Designing a nanobody against ribonuclease VapC

A phenylalanine near the end of a short helix marks this site on ribonuclease VapC from an unclassified Candidatus Micrarchaeota archaeon. The helices around it offer a mix of nonpolar, polar and charged side chains. Nothing here was measured in a laboratory: all structures and binding effects are computational predictions.

Target: MDYVDANIIIYAFLDEGAKSEACKRLLTDADLVTSSLSLDEVAYKLFKKVSPAFASTALKILLSSPRLAIVPFQHEHFSVFTELVESGIYPRDAVHAATALKSNCKFIYSEDGDFDRLSIPRKTPW

Starting nanobody: QVQLQESGGGLVQAGGSLRLSCAASGSTLSNVFVGWYRQAPGKQREFVAISHSKMPYYAGSVKGRFTISRDNAKNTVYLQMNSLEPEDTAVYYCNVQTLRGDYWGQGTQVTVSA

Co-folded model of the target and the binder:
């Protein structure tokens, strides 16, 4: 399984063109893990950029996907999270990174180069 | 803007199947939610199905019986309705929810006889 960050999901809903198409294919075709924080980030962006109704519809679709595992951030993630923050990872990114590590993800799908500091390799769907 | 035209409604016996079509014009359906709603006489319009990029979401009452799909080359959305029940009798509306607003078709009647 691979981890997907919120911005890859946002590209699937907000953007157009080749990046968006690749993100949509990823969400349809791969078995993915993401954090429950990703749903908050997606909802906030769509709420702000489009509408509450659009954000709600996107959330319903994501929550219905059998191929997207949404992992709650729990007490057992905090030791890894704390180490990542100490190493200089921004706390929000550290939530995603800790979730990916604890879920034994092979890759992180993200456009954010800050994830290159992790032991898990980063890639983009495009 | 986007214009929507439904077709494929009609009369069918319980247990039967219908396929509804919704032809879109005026814009492509590249980054939108495409969906179906229905309205029975004397009731409010209710959600049936919606999808984004082959990721569907269904109302509980139709899950497992109805399938939403689309053909982007034809700019057309489909609703395959199987195992129809009299309670499925309604006018079915195509809906497209875009970044700039919602668009609705005029509806197609589906009648399921016992």
């Amino acid at each position: 399984m691979d981890y997907v960050d919120a911005n890859i999901i946002i590209y699937a809903f907000l953007d157009e063109g080749a990046k968006s198409e690749a993100c949509k294919r990823l969400l349809t075709d791969a078995d993915l893990v993401t954090s429950s924080l990703s749903l908050d980030e997606v909802a906030y962006k769509l709420f702000k950029k489009v509408s509450p109704a659009f954000a709600s519809t996107a959330l319903k679709i994501l929550l219905s996907s059998p191929r997207l595992a949404i992992v709650p951030f729990q007490h057992e993630h905090f030791s890894v999270f704390t180490e990542l923050v100490e190493s200089g990872i921004y706390p929000r990114d550290a939530v995603h990174a800790a979730t990916a590590l604890k879920s034994n993800c092979k890759f992180i799908y993200s456009e954010d180069g800050d994830f290159d500091r992790l032991s898990i390799p980063r890639k983009t769907p495009w | 803007q986007v214009q929507l035209q439904e077709s494929g409604g009609g009369l069918v016996q319980a247990g039967g199947s219908l396929r509804l079509s919704c032809a879109a014009s005026g814009s492509t359906l590249s980054n939108v939610f495409v969906g179906w709603y229905r309205q029975a006489p004397g009731k409010q319009r209710e959600f049936v199905a919606i999808s984004h990029s082959k990721m569907p979401y269904y109302a509980g009452s139709v899950k497992g019986r109805f399938t939403i799909s689309r053909d982007n080359a034809k700019n057309t959305v489909y609703l395959q309705m199987n195992s129809l029940e009299p309670e499925d009798t309604a006018v079915y509306y195509c809906n497209v929810q875009t970044l700039r607003g919602d668009y609705w078709g005029q509806g197609t009647q589906v009648t399921v006889s016992a």

Numbering is sequential along each chain, with no antibody scheme. Edits always refer to the binder, whose three loops, CDR1 to CDR3, meet the surface around target F13. Each trial is compared with the parent sequence, the best design up to that point.

Problem: Binder F33 in CDR1 lies against target F13, F54, T57, A58 and I61. In CDR2, K54 touches target T28 and Y57 covers target K60 and I61, while Q97 in CDR3 meets target F54 and hydrogen-bonds to target T57. What does F33L/K54L/Y57Q/Q97T do?

Solution: Predicted binding is greatly reduced, and no reliable pose emerges. Removing two aromatic rings and a hydrogen-bond partner may strip away too much, but no single edit can be blamed.

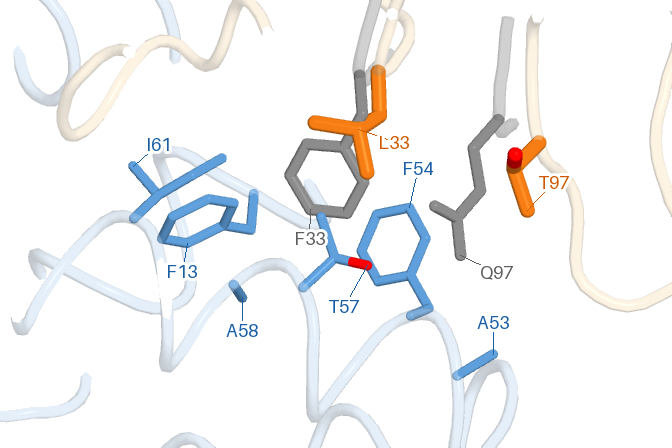
F33L and Q97T near target F13, F54, T57 and I61, with old side chains gray, new ones orange and target residues blue. Each close-up shows one of several predicted models, with close polar atoms joined by dashes; only those that persist from model to model count as bonds in the text.

Problem: Binder S53 in CDR2 rests on target K24, Y57 on target K60 and I61, and L99 in CDR3 on target V50 and F54. How does S53I/Y57A/L99P fare?

Solution: Predicted binding is improved, and this becomes the parent sequence. I53 and A57 keep their predecessors' partners, while P99 meets target L14 and F54. Binder framework residue F47 now reaches target K60, and binder I50 and H52 reach target I61, although H52 loses a hydrogen bond to the backbone of target A12. The smaller alanine may let the surfaces settle closer, and proline may stiffen CDR3, but their contributions cannot be separated.

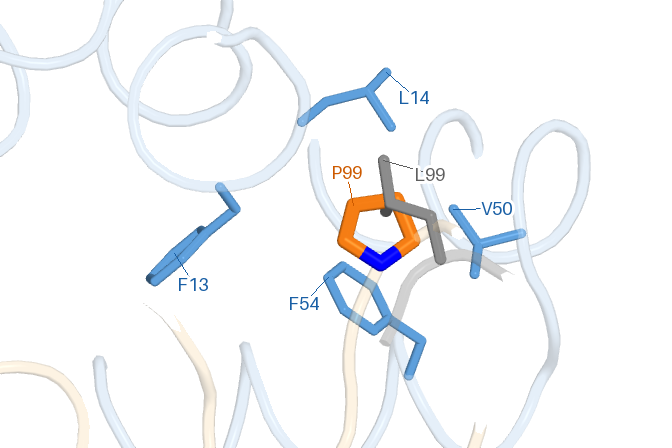
L99P beside target F13, L14, V50 and F54.

Problem: Binder F33 spans the patch around target F13 and F54. In CDR2, I50 touches target T57 and I61, and S51 grazes target I61. What follows from F33V/I50T/S51G?

Solution: Computed binding goes down. T50 and G51 keep the old contacts, but V33 reaches only target F54. Valine is probably too short to bridge the patch, and the return of the binder H52 hydrogen bond does not compensate.

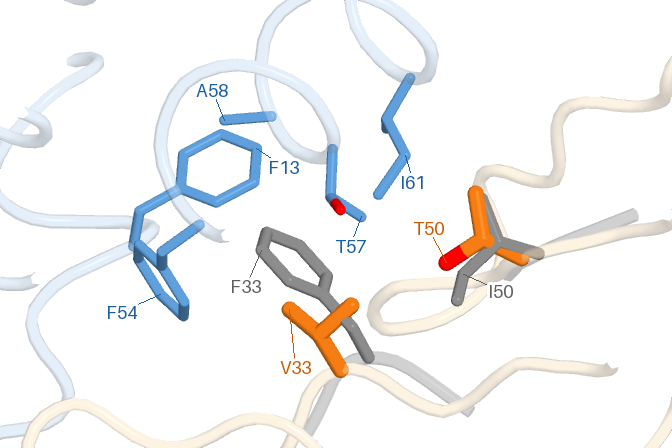
F33V and I50T with target F13, F54, T57 and I61.

Problem: In CDR2, binder H52 sits among target F13, K24 and I61, and M55 lies on target L27 and I61. Binder P99 touches target L14 and F54. What is the effect of H52Y/M55R/P99L?

Solution: The combination is computed to be strongly unfavorable, with no dependable placement of the binder. Leucine at 99 was tolerated in the starting design, so suspicion falls on CDR2, where arginine would bring a charge to a nonpolar surface.

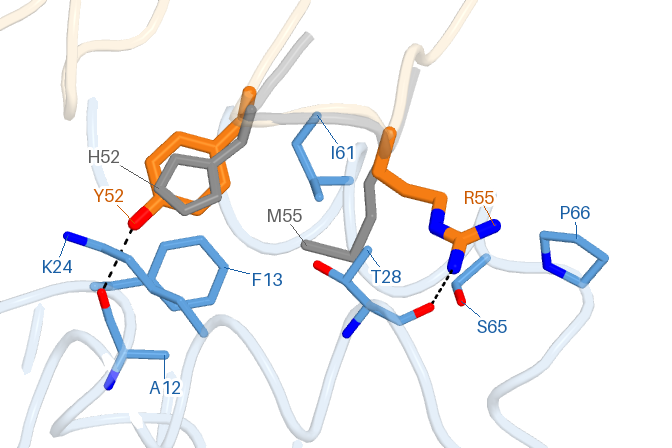
H52Y and M55R near target F13, K24, T28 and I61.

Problem: Binder I50 contacts target T57 and I61, K54 contacts target T28, and A57 contacts target K60 and I61. Where does I50V/K54Y/A57M lead?

Solution: Computed binding drops steeply, and the pose becomes uncertain. One side chain shrinks and two gain bulk, which may upset the fit of CDR2, but there are no trustworthy contacts to explain the loss.

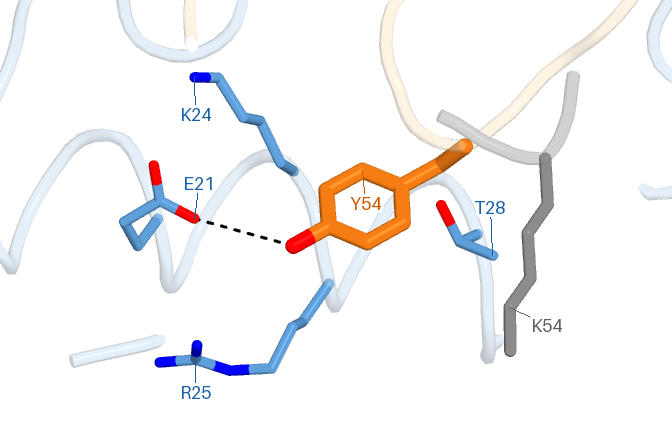
K54Y beside target E21, K24, R25 and T28.

Problem: Binder I50 lies against target T57 and I61 on one helix. What happens with I50W alone?

Solution: This edit is predicted to be highly deleterious, leaving no credible complex. The space against that helix probably cannot hold a rigid double ring.

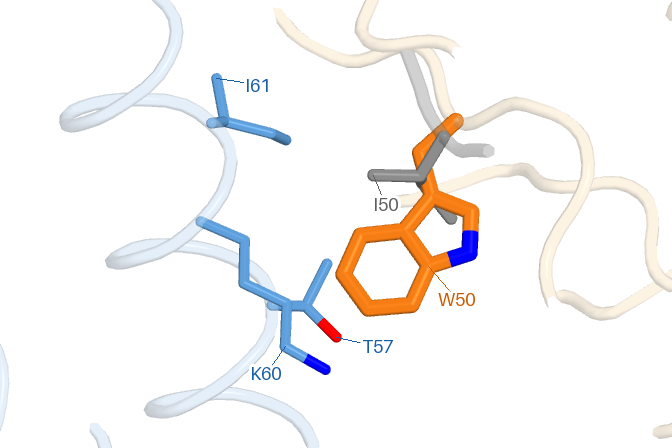
I50W with target T57, K60 and I61.

Problem: Binder H52 touches target F13, K24 and I61, and its neighbor in CDR2, P56, skims target I61 and S64. In CDR3, Q97 hydrogen-bonds to target T57 and R100 brushes target E16. How does H52R/P56I/Q97L/R100M compare?

Solution: Predicted binding is reduced. R52 hydrogen-bonds to the backbone of target F13 but puts its positive charge near target K24. L97 packs against target F54 and T57 without a hydrogen bond, I56 stays marginal, and M100 finds no lasting partner. Charge repulsion and the lost bond at 97 are plausible costs.

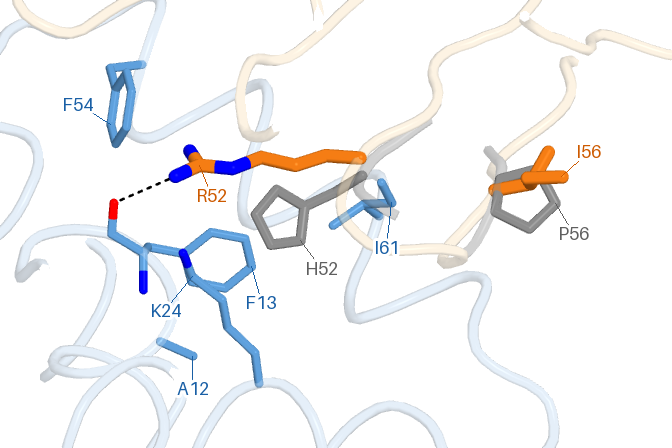
H52R and P56I with target F13, K24 and I61.

Problem: Binder F33 covers the patch around target F13, and A57 meets target K60 and I61. Binder Q97 bonds to target T57, while R100 just reaches target E16. What comes of F33L/A57L/Q97N/R100Y?

Solution: Predicted binding is sharply reduced, and the model cannot settle on a pose. As in the first trial, positions 33 and 97 both get smaller, so they may no longer reach their partners.

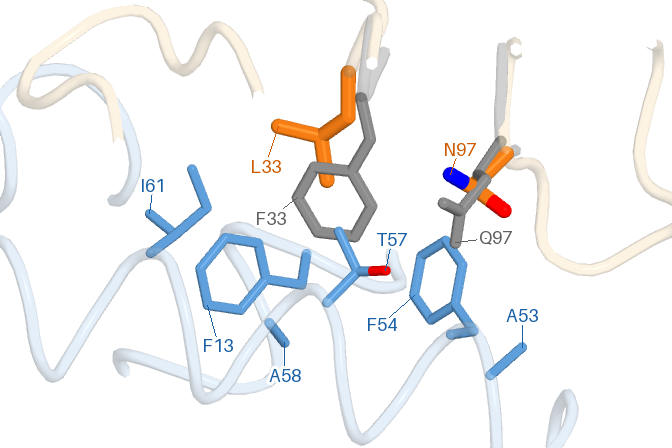
F33L and Q97N near target F13, F54, T57 and I61.

Problem: Binder N31 in CDR1 lightly touches target E21 and K24. Binder M55 lies on target L27 and I61, A57 on target K60 and I61, and P99 on target L14 and F54. What does N31T/M55I/A57S/P99D bring?

Solution: Computed binding goes far down, without a convincing pose. Aspartate at 99 would face two nonpolar side chains, a likely penalty, though the other edits may contribute.

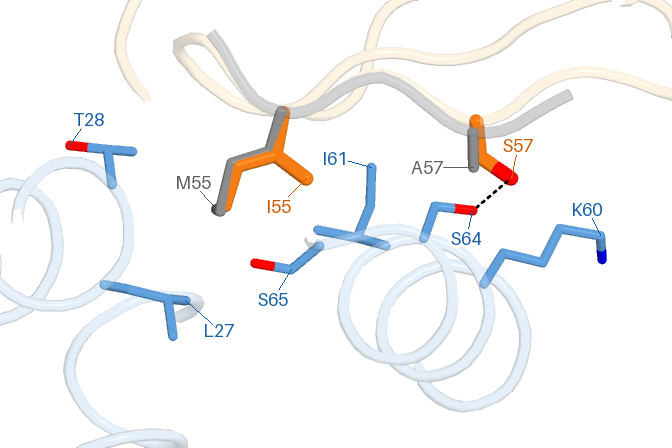
M55I and A57S with target L27, T28, K60 and I61.

Problem: Binder N31 grazes target E21 and K24, and P56 grazes target I61 and S64. Binder I50 and A57 share target I61, also touching target T57 and K60, respectively. How does N31R/I50F/P56Y/A57D turn out?

Solution: The set is predicted to be strongly deleterious, and no arrangement is reliable. New charges could in principle pair with target E21 and K60, but phenylalanine at 50 may crowd the helix, as tryptophan seemed to.

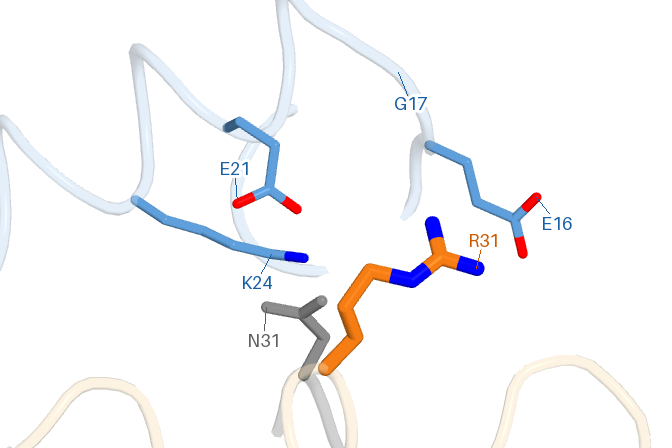
N31R near target E16, E21 and K24.

Problem: Binder F33 sits on the patch around target F13, and I53 leans on target K24. Binder P99 meets target L14 and F54, with R100 at the fringe of target E16. What is the result of F33Y/I53T/P99T/R100Y?

Solution: Predicted binding is much reduced, and the binder's position is left in doubt. Three nonpolar contact residues acquire hydroxyl groups, which may be costly to bury without hydrogen-bond partners.

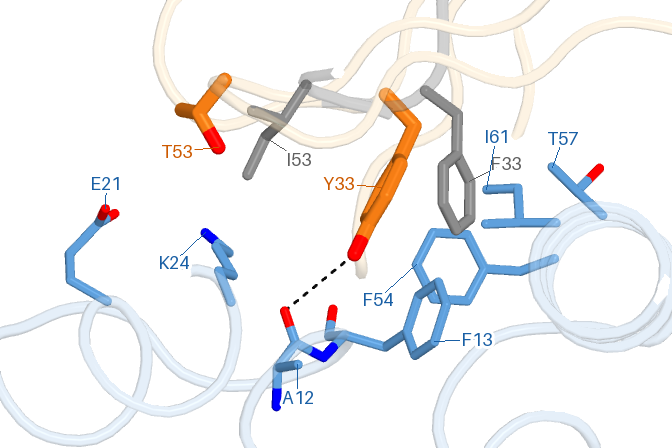
F33Y and I53T with target F13, K24, F54 and I61.

Problem: Binder H52 occupies the space among target F13, K24 and I61. What does H52W do by itself?

Solution: Predicted binding is greatly improved, giving a new parent sequence. W52 keeps all three partners and adds packing against target A12 and L27. Binder I53 and M55 gain target T28, while binder K54 loses it and F33 loses target I61. The broad, uncharged indole probably fills a hollow that histidine only partly occupied. The earlier tyrosine came with other edits, so whether a single six-membered ring could serve remains open.

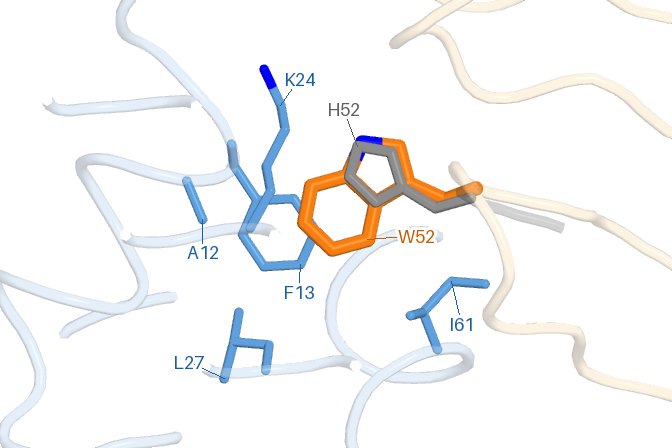
H52W among target A12, F13, K24, L27 and I61.

Problem: Binder M55 now touches target L27, T28 and I61. What about M55L?

Solution: Predicted binding is essentially unchanged, and the edit is not kept. L55 holds target T28 and I61 but gives up L27, while binder F33 regains target I61. The two similarly sized nonpolar side chains seem to serve about equally well.

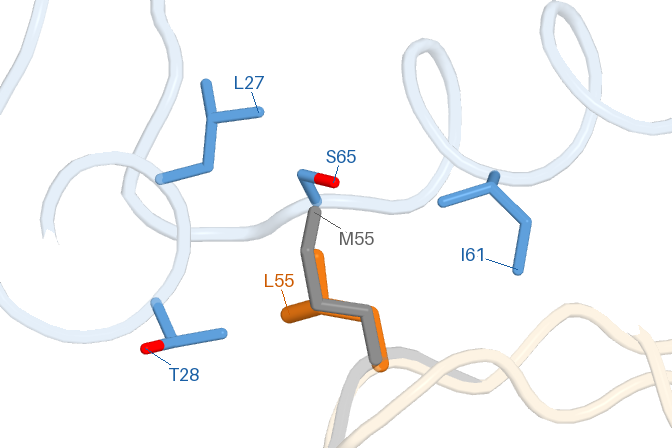
M55L with target L27, T28, I61 and S65.

Problem: Binder I50 rests on target T57 and I61, and I53 on target K24 and T28. In CDR3, T98 skirts target V50 and F54, and R100 has no consistent partner. How does I50Y/I53Y/T98L/R100F perform?

Solution: These edits are computed to be very unfavorable. Y53 adds target R25, but Y50 loses target I61 and binder N31 loses target K24. L98 and F100 offer little or no contact. An aromatic ring at 50 is again a suspect, though it is not isolated here.

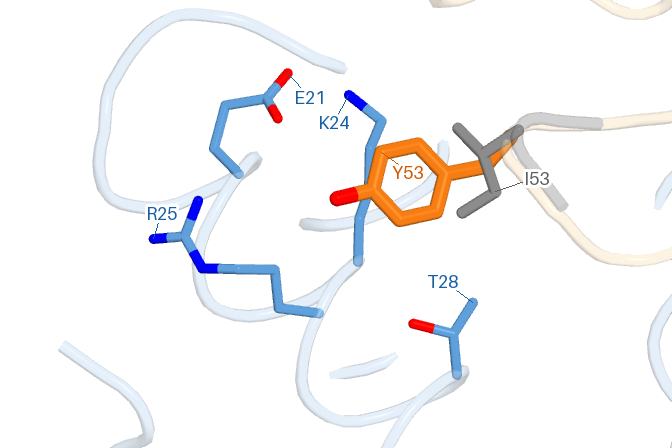
I53Y beside target E21, K24, R25 and T28.

Problem: Binder N31 hydrogen-bonds to target E21 and touches K24, while I53 lies on target K24 and T28. Binder Q97 bonds to target T57, and T98 brushes target V50 and F54. What follows from N31E/I53W/Q97T/T98E?

Solution: Computed binding falls a long way. W53 packs against target E21 and K24 and hydrogen-bonds to T28, but E31 makes no stable contact, perhaps repelled by target E21. T97 touches target F54 instead of bonding to T57, and E98 stays peripheral. The two lost hydrogen bonds may outweigh what the tryptophan adds.

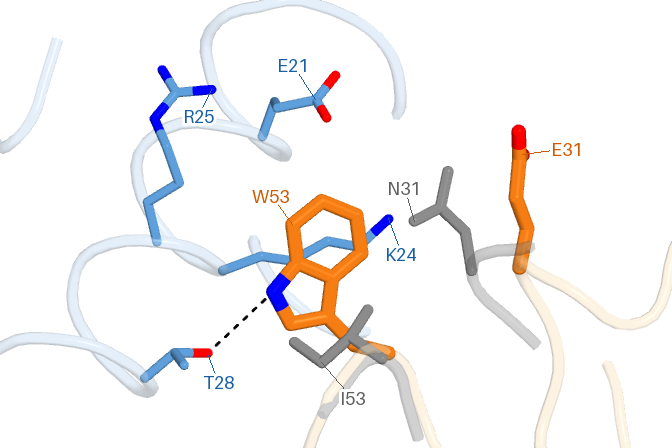
I53W and N31E with target E21, K24, R25 and T28.

Problem: Binder S30 and V32 in CDR1 have no persistent target contacts. Binder M55 touches target L27, T28 and I61, and P56 skims target I61 and S64. What is the effect of S30K/V32D/M55L/P56V?

Solution: Computed binding goes up, and all four edits are kept. K30 and D32 remain without steady contacts, and V56 stays marginal. L55 meets target T28, I61 and S65. Binder F33 regains target I61 as A57 loses it, and binder K54 returns to target T28 and forms a salt bridge with target D29. Since M55L alone was neutral, the gain probably involves the other edits, perhaps through a change in loop shape.

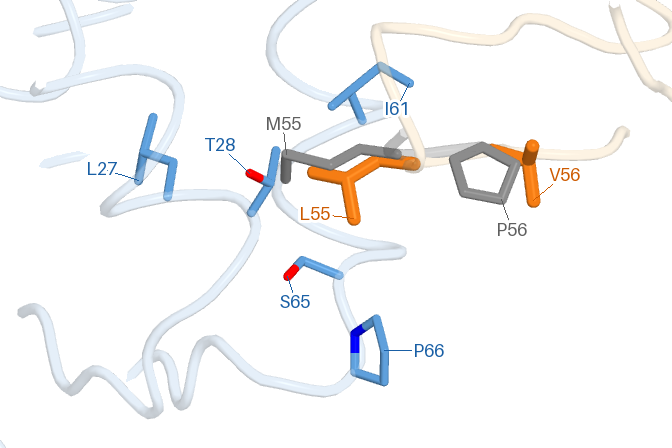
M55L and P56V with target L27, T28, I61 and S65.

This last design is the best overall. It carries S30K/V32D/H52W/S53I/M55L/P56V/Y57A/L99P, its interface is modelled with confidence, and its predicted binding is greatly improved over the start.

Final nanobody: QVQLQESGGGLVQAGGSLRLSCAASGSTLKNDFVGWYRQAPGKQREFVAISWIKLVAYAGSVKGRFTISRDNAKNTVYLQMNSLEPEDTAVYYCNVQTPRGDYWGQGTQVTVSA

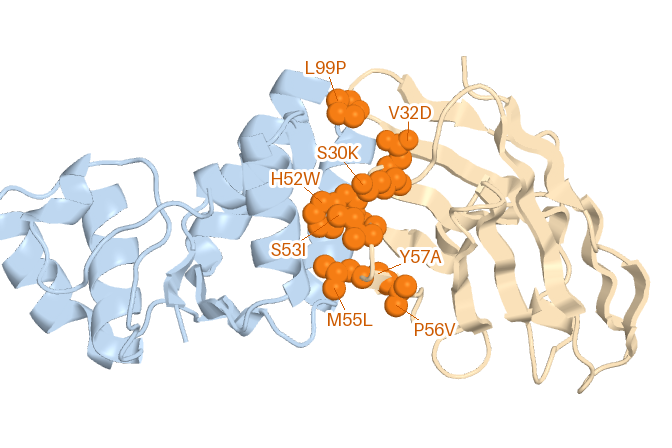
The final complex, with the target pale blue, the binder pale orange and side chains that differ from the start as orange spheres.

The predictions favor a nonpolar core built on two binder aromatics: tryptophan at 52, among target A12, F13, K24, L27 and I61, and phenylalanine at 33, across target F13, F54, T57, A58 and I61. Around them, they favor isoleucine at 50 and leucine or methionine at 55. Isoleucine at 53, alanine at 57 and proline at 99 are supported as a group. At the rim, the preferred model pairs binder N31 and Q97 with target E21 and T57 through hydrogen bonds, and binder K54 and R100 with target D29 and E16 through salt bridges.

The predictions argue most directly against tryptophan at 50. With less certainty, because the edits came in combinations, they also disfavor other rings at 50, replacing F33, giving up the Q97 hydrogen bond, putting charges on the nonpolar core, and placing like charges beside target K24 or E21.